Researcher: A glutamate sits beside a glycine and a cysteine in one loop of our target, a DUF952 domain-containing protein from Bacillota. The binder is a nanobody, numbered sequentially rather than by an antibody scheme.

Target: MLILHCIKEKLYEEMREDRYFGKVLLKNNPFIHCSSIEYFWRVSPHFDNEKEKLVLLVIDTDNLDVPVKWEDLEGCGREYPHIYGLVKMEAIKNVLPYLKKEDGTWIKNEELKHIADK

Starting binder: DVQLVESGGGLVQAGGSLGLSCAASGTIYSVLYVGWYRQAPGKQREMVATSLSNGNTYYADSAKGRFTISRDNAKNTVYLQMNSLKPEDTAVYYCNYHLLDSNLIYNNYWGQGTQVTVSS

Co-folded model of the target and the binder:
Amino acid sequence: MLILHCIKEKLYEEMREDRYFGKVLLKNNPFIHCSSIEYFWRVSPHFDNEKEKLVLLVIDTDNLDVPVKWEDLEGCGREYPHIYGLVKMEAIKNVLPYLKKEDGTWIKNEELKHIADK
Amino acid sequence: DVQLVESGGGLVQAGGSLGLSCAASGTIYSVLYVGWYRQAPGKQREMVATSLSNGNTYYADSAKGRFTISRDNAKNTVYLQMNSLKPEDTAVYYCNYHLLDSNLIYNNYWGQGTQVTVSS
């Protein structure tokens, strides 16, 4: 199953040579926050004002050697996938640019458009 | 970077009341939940009260009916009203924010702690 993680391009590049991704994300938190592809449009407004380049990591949960838990920590009625440990670099199937309109809102990548928003 | 400042602790007689506050400053993109924890000498830090972004609240059994968590989202401030205080409530109280920070990383941020002492 494919899930998404949004991160600053610079931060990803600092880790891309490692065998495992996410050490900095787990320093003060037991899991890495992700989104389903269907729900990412609900998450994207958090990034509208971000000026640094972002990337979307496309992670295949079948390639993870750590648990993924679907949890509703906000109480919003939707569960989001949380990765409880480091991500094998092999589980990162694609690194997509985070595309923005002039107003800063997210443009869904062509690679993701076959999965409808919910 | 996010900084938390707690205030409102102190010495109070048993049966009394205290209000704690915790203000978060810095670049905050989203707050998923906030809470209050406490640690008495020789004990592990324990949850006292939690407030989710949807407004739902949760309390430890020892706090139910006596303590009330509230928040002012415009000020990024969380409060703990403590009534009917007991000597067993003596501890260092910490606020905790689970939030999306300026690095776009979800992290737990903790205050420095404020001492609450309840004399008999």

Modeller: That glutamate is the target's Glu74, initially touched by the binder's CDR1 and CDR2 loops. CDR3 reaches other target residues, including Lys8, Asn28, His33 and Phe47. All the structures and binding effects here are computed, not measured in a laboratory.

Researcher: What's the likely effect of Leu32Ile + Tyr58Asn + Asn103Asp in the binder?

Modeller: Likely a gain in binding, making this the current lead. In CDR1, residue 32 moves from the target's Glu74 to its His46. In CDR2, previously idle position 58 meets the target's Gly75. In CDR3, Asp103 turns a faint contact with target Lys8 into a salt bridge, pairing opposite charges. The binder's Tyr33, Tyr37 and Thr50 also engage the Glu74 loop. No single mutation can be credited.

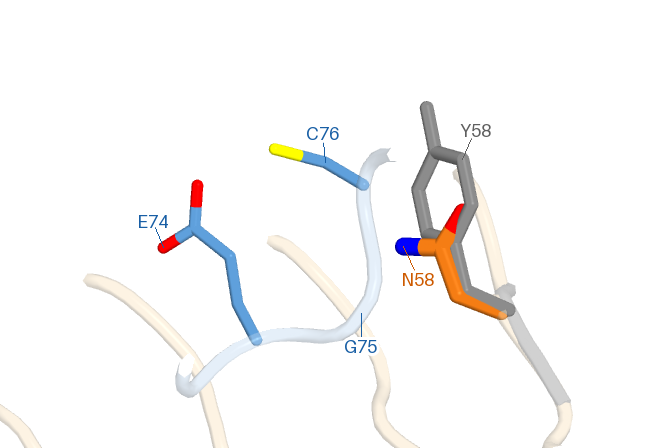
Tyr58Asn near target Glu74, Gly75 and Cys76, with the old side chain gray (overlaid on the new pose), the new one orange and target residues blue. Only one of the repeated predictions is pictured each time, with dashes for its possible hydrogen bonds; a bond that most other predictions lack is treated as absent in the text.

Researcher: How does Leu104Trp alter recognition of the target?

Modeller: Predicted recognition worsens sharply. This CDR3 leucine lies against the target's Lys8, Phe47, Glu50 and Leu54. Tryptophan keeps only Phe47 of those, reaching toward target His5, His33 and Val43 as the pose shifts. Its double ring probably cannot fit where leucine sits.

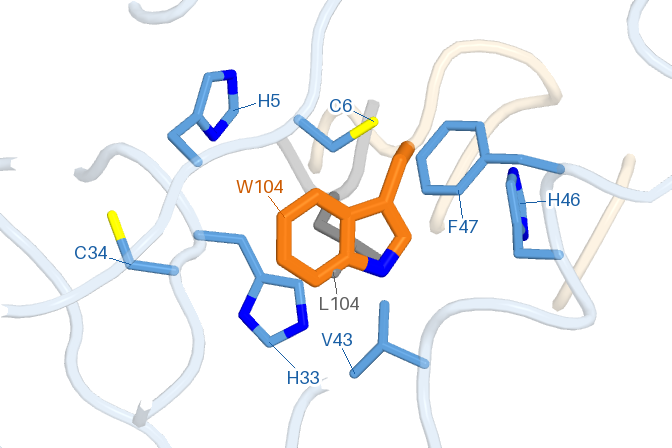
Leu104Trp, old binder overlaid on the new pose, with target His33, His46 and Phe47.

Researcher: Consider Thr50Lys. Does it raise, lower or preserve binding?

Modeller: It preserves predicted binding, without displacing the current lead. The CDR2 threonine hydrogen-bonds to the backbone of target Glu74. Lysine bonds to that of Leu73 instead, while the binder's Tyr37 loses its bond there, perhaps an even trade.

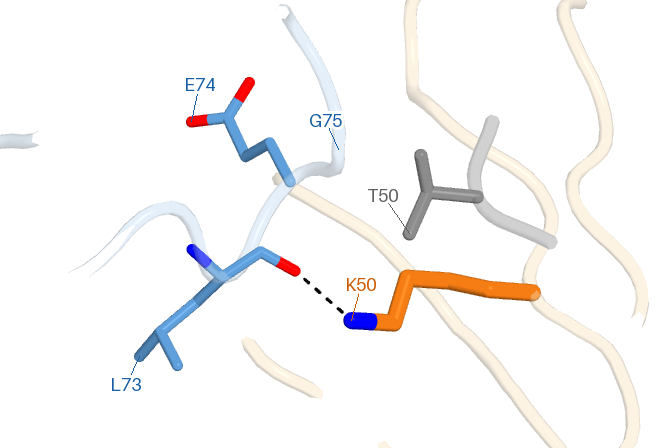
Thr50Lys beside target Leu73, Glu74 and Gly75.

Researcher: Would Leu52Ile + Leu100Tyr hurt the binder's grip?

Modeller: No, predicted binding holds steady, and the current lead stays. Ile52 in CDR2 keeps target Glu74 and adds Cys76, while Tyr100 in CDR3 keeps target His46 and adds Phe47. The binder's Tyr37 and Thr50 lose their backbone partners, which may cancel those additions.

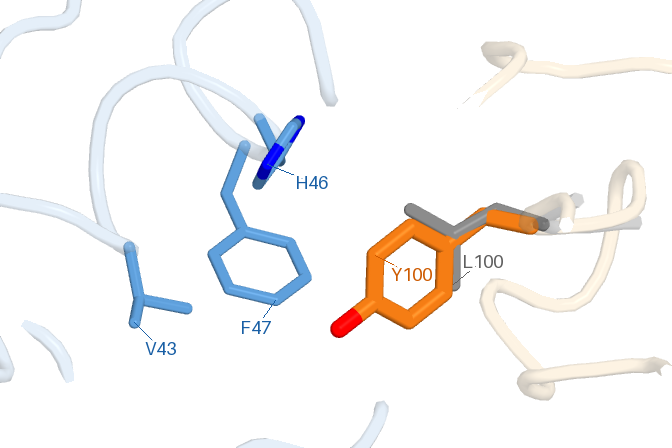
Leu100Tyr near target Val43, His46 and Phe47.

Researcher: Is binding preserved in the Ile32Leu + Leu104Phe variant?

Modeller: No, predicted binding is reduced. Leu32 only grazes the target's His46, where isoleucine rested, and Phe104 misses the target's Leu54. The binder's His98 also loses its hydrogen bond to target His33. Either mutation could be responsible.

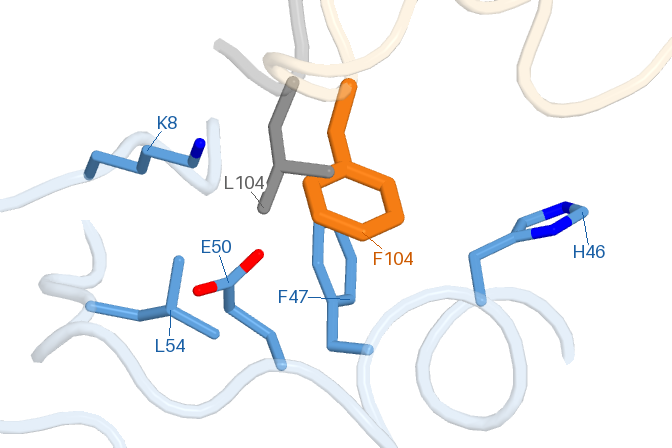
Leu104Phe among target Lys8, Phe47, Glu50 and Leu54.

Researcher: Is Leu52Asn + Asp103Tyr going to bind worse?

Modeller: Yes, it is predicted to. Asn52 adds a hydrogen bond to the backbone of target Glu74, but uncharged Tyr103 gives up the salt bridge with target Lys8. That loss may outweigh the new bond.

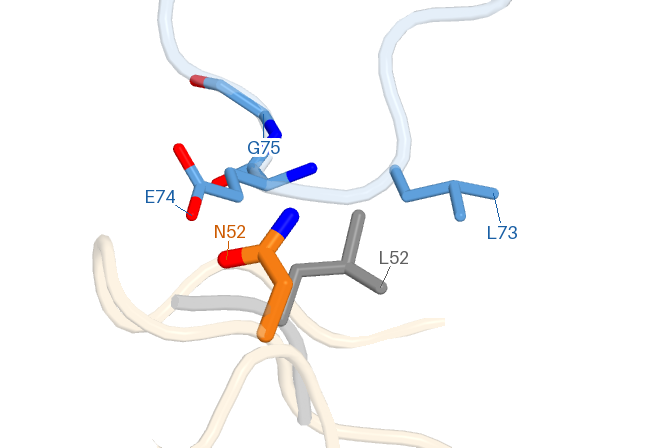
Leu52Asn, old binder overlaid on the new pose, beside target Leu73, Glu74 and Gly75.

Researcher: What's the likely effect of Thr57Ile + Asn107His?

Modeller: Likely a gain in binding, and both mutations join the current lead. Position 57 in CDR2 has no lasting target contact either way, and His107 in CDR3 hydrogen-bonds to target Asn28 as asparagine did. The binder's Asn58 gains a bond to the backbone of target Glu74, which may help, but the mutated residues' own contacts explain little.

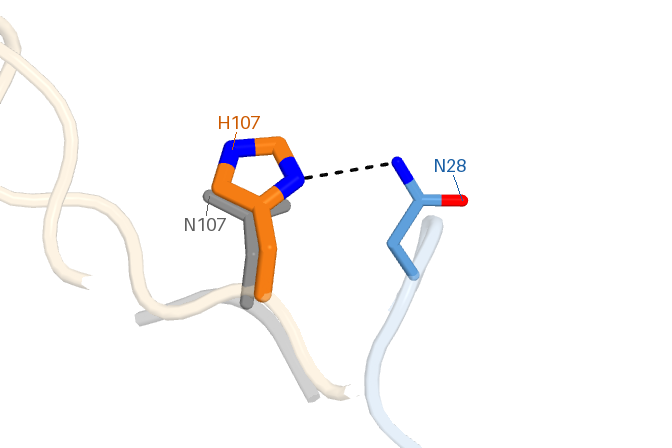
Asn107His beside target Asn28.

Researcher: How does Thr50His + Asp103Thr alter recognition?

Modeller: Predicted recognition worsens greatly, with no reliable pose. The pair replaces the threonine bonded to target Glu74 and removes the charge facing target Lys8. Disturbing two separate anchors may be too much.

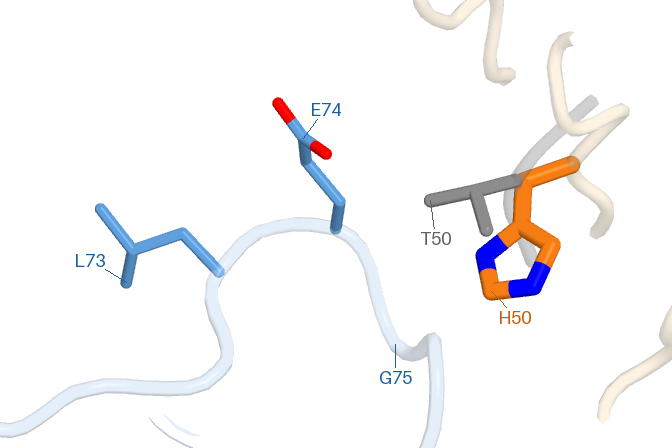
Thr50His with target Leu73, Glu74 and Gly75.

Researcher: Does Leu104Phe + Tyr106Met raise, lower or preserve binding?

Modeller: It lowers predicted binding substantially. Phe104 keeps leucine's partners, and Met106 in CDR3 touches target His33 as tyrosine did. However, the binder's His98 loses hold of that histidine, so the tyrosine ring may help organise this patch.

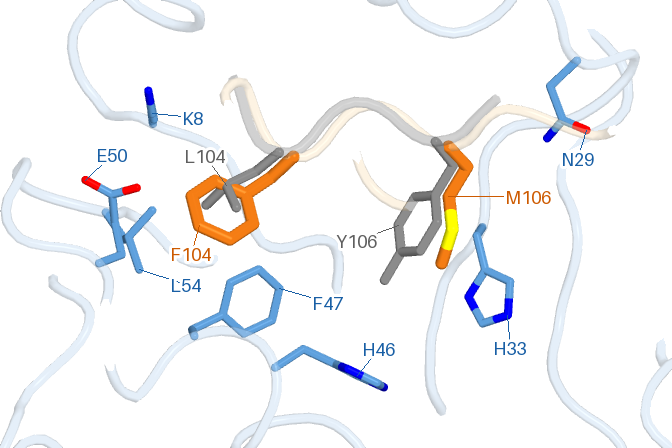
Leu104Phe + Tyr106Met with target Lys8, His33, Phe47 and Leu54.

Researcher: Would His98Tyr hurt the grip?

Modeller: Yes, it is expected to weaken binding. This CDR3 histidine both touches and hydrogen-bonds to target His33. Tyrosine keeps only the touch, and the pose changes. Its longer side chain probably puts the polar group out of position.

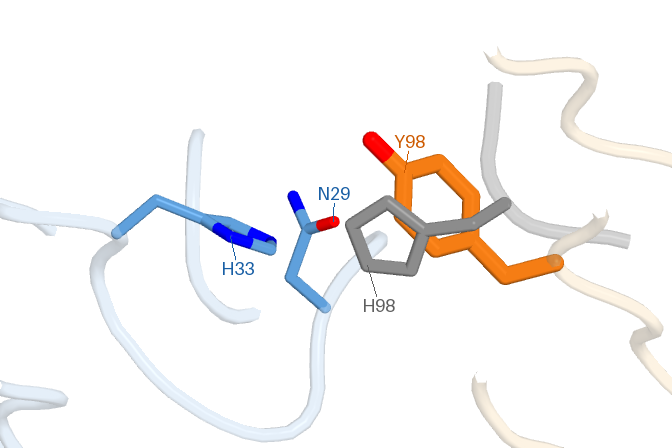
His98Tyr near target Asn29 and His33.

Researcher: Is binding preserved with Leu104Phe alone?

Modeller: No, predicted binding falls. Phenylalanine meets the same target residues, Lys8, Phe47, Glu50 and Leu54, so the contacts don't explain it. Together with the tryptophan result, it suggests that a branched aliphatic chain fits here better than a ring.

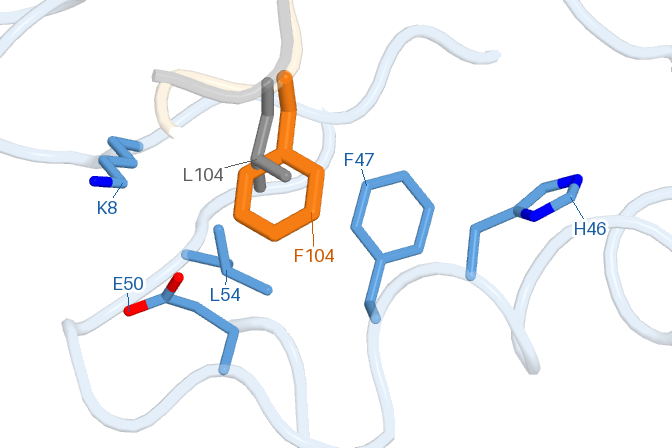
Leu104Phe with target Lys8, Phe47, Glu50 and Leu54.

Researcher: Is Tyr33Val + Ile105Ser + Asn108Asp going to bind worse?

Modeller: Yes, far worse in the predictions, with no dependable pose. In the current lead, CDR1's Tyr33 leans on target Glu74, while in CDR3, Ile105 covers target Leu11, Val24 and Leu25, and Asn108 pairs backbones with target Asn28. Small, polar serine seems ill suited to that greasy patch, though the effects cannot be separated.

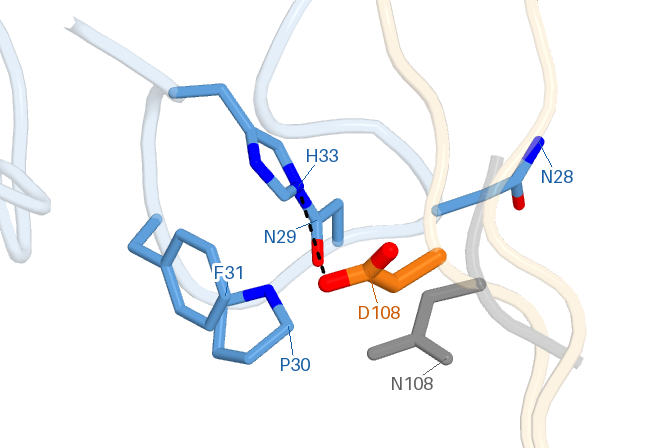
Asn108Asp with target Asn28, Asn29, Pro30, Phe31 and His33.

Researcher: What's the likely effect of Tyr33Phe + Leu104Gly?

Modeller: Likely a large loss in binding, and the pose is again uncertain. Phenylalanine drops the hydroxyl from the ring facing target Glu74. Glycine removes the whole side chain between target Phe47 and Leu54, plausibly the greater cost.

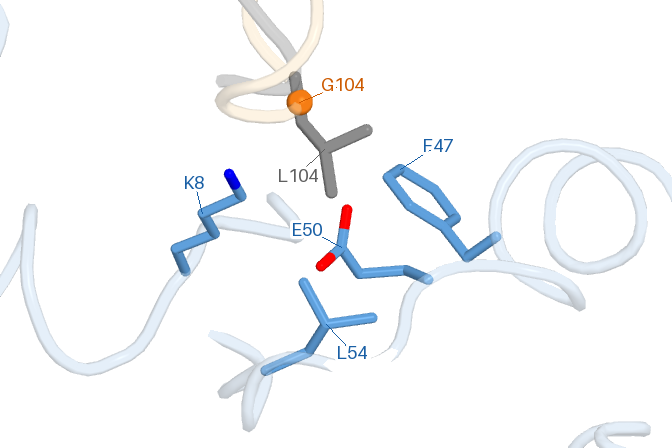
Leu104Gly with target Lys8, Phe47, Glu50 and Leu54.

Researcher: How does Tyr106Gln alter recognition?

Modeller: Predicted recognition worsens. Glutamine keeps contact with target His33 and adds a hydrogen bond to it. The binder's Asn108 also bonds to that histidine, but abandons its backbone pairing with target Asn28. The new bonds apparently cannot replace the ring and that pairing.

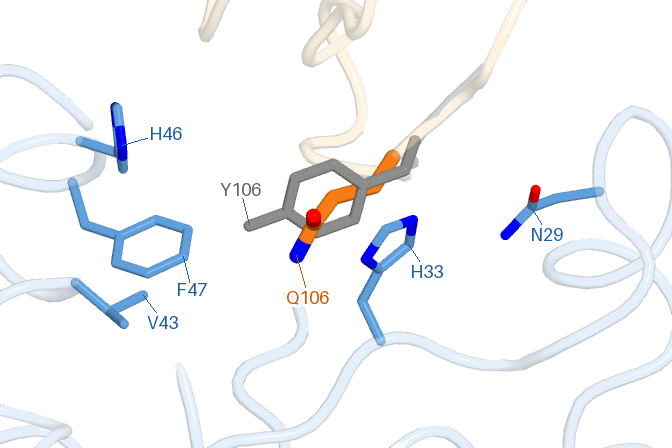
Tyr106Gln near target Asn29, His33, His46 and Phe47.

Researcher: Does Tyr33Arg raise, lower or preserve binding?

Modeller: It lowers predicted binding sharply. Arginine forms a salt bridge with target Glu74, which tyrosine simply leaned on, and bonds to the backbone of target Leu73. But the binder's Tyr37 and Thr50 lose their bonds to that loop. Matching the charge seems to disrupt a better overall fit.

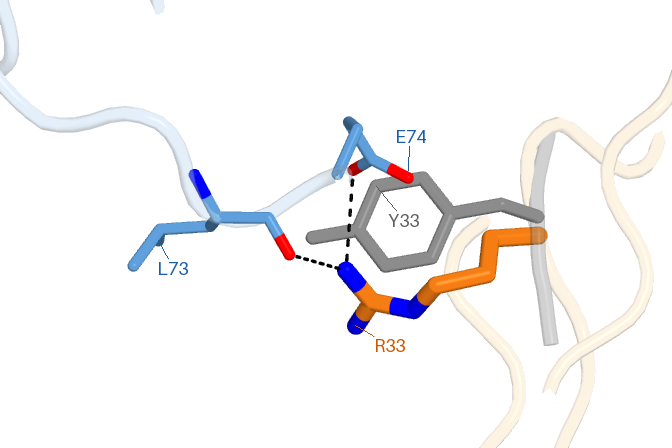
Tyr33Arg beside target Leu73 and Glu74.

Researcher: Would Ser53Arg + Tyr106Leu hurt the grip?

Modeller: Yes, predicted binding weakens greatly. In CDR2, Arg53 hydrogen-bonds to target His46, which serine only brushed, and Leu106 still touches target His33. Yet the binder's Leu104 loses target Leu54, and its Tyr109 loses a bond to target Asn28. Either mutation might be unsettling CDR3.

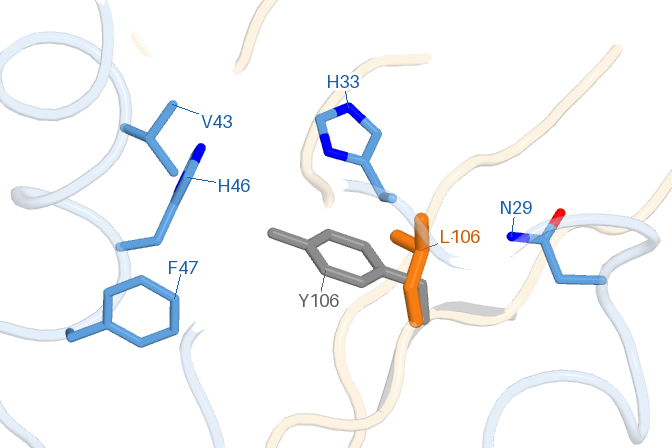
Tyr106Leu near target Asn29, His33, His46 and Phe47.

Researcher: Is binding preserved in the Tyr33Val + Asp103Ser variant?

Modeller: No, predicted binding is much reduced. In a different pose, Val33 meets target Pro30 and Phe31 instead of Glu74, and Ser103 has no lasting partner in place of target Lys8. Both losses probably contribute.

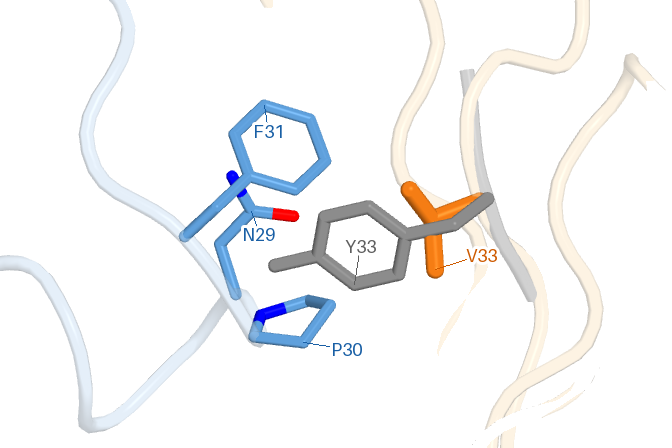
Tyr33Val, old binder overlaid on the new pose, near target Asn29, Pro30 and Phe31.

Researcher: Is Ser53Gly going to bind worse?

Modeller: No, it is predicted to bind better, and becomes the current lead. Serine only brushed target His46, and glycine makes no lasting contact, so contacts don't explain the gain. Glycine's backbone freedom may let CDR2 settle more comfortably.

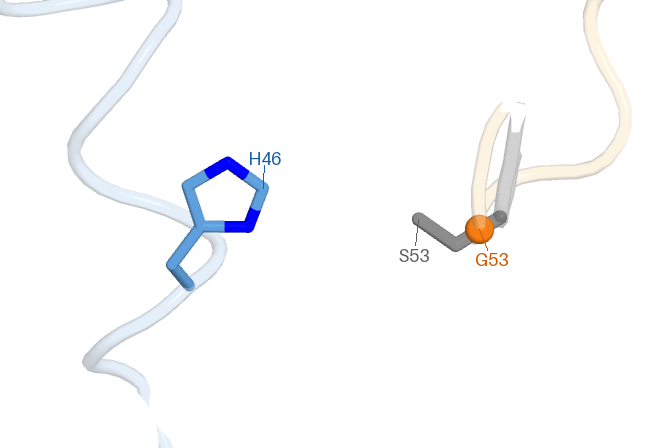
Ser53Gly near target His46.

Researcher: What's the likely effect of Tyr33His + Leu100Ile + Ser102His?

Modeller: Likely a large loss in binding. Ile100 keeps target His46, and His102 in CDR3 keeps its backbone bond to target Lys8. The binder's new His33 moves from target Glu74 to Leu73, and its Tyr37 and Thr50 lose their bonds to that loop. This resembles Tyr33Arg, suggesting position 33 without isolating it.

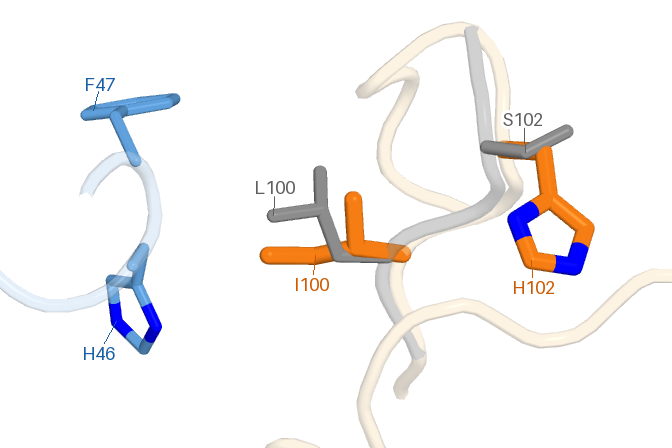
Ser102His + Leu100Ile with target His46 and Phe47.

Researcher: Which design comes out best overall?

Modeller: The one carrying Leu32Ile + Ser53Gly + Thr57Ile + Tyr58Asn + Asn103Asp + Asn107His. It is predicted to bind far better than the start, with a confidently modelled interface.

Final binder: DVQLVESGGGLVQAGGSLGLSCAASGTIYSVIYVGWYRQAPGKQREMVATSLGNGNINYADSAKGRFTISRDNAKNTVYLQMNSLKPEDTAVYYCNYHLLDSDLIYHNYWGQGTQVTVSS

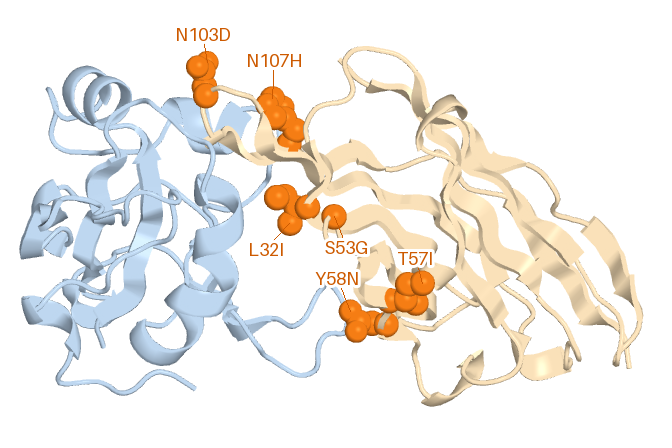
The final complex, target pale blue and binder pale orange, with side chains that differ from the start as orange spheres.

Researcher: What does this target want from a binder?

Modeller: At the target's Glu74 loop, the predictions favor Tyr33 lying against the glutamate, with Tyr37, Thr50 and Asn58 hydrogen-bonding to the backbone. Nearby, they favor glycine over serine at binder position 53, and the best design sets Ile32 and Leu100 against target His46.

In CDR3, they favor leucine at 104 beside target Phe47 and Leu54, and His98 and Tyr106 around target His33. With less direct evidence, they support a negative charge at 103 for target Lys8, hydrophobic Ile105 on the target's Leu11, Val24 and Leu25, and hydrogen bonds from residues 107 to 109 to target Asn28.

They argue against aromatic rings at 104, replacing Tyr33 or Tyr106, and adding a salt bridge or hydrogen bond at the expense of the surrounding fit.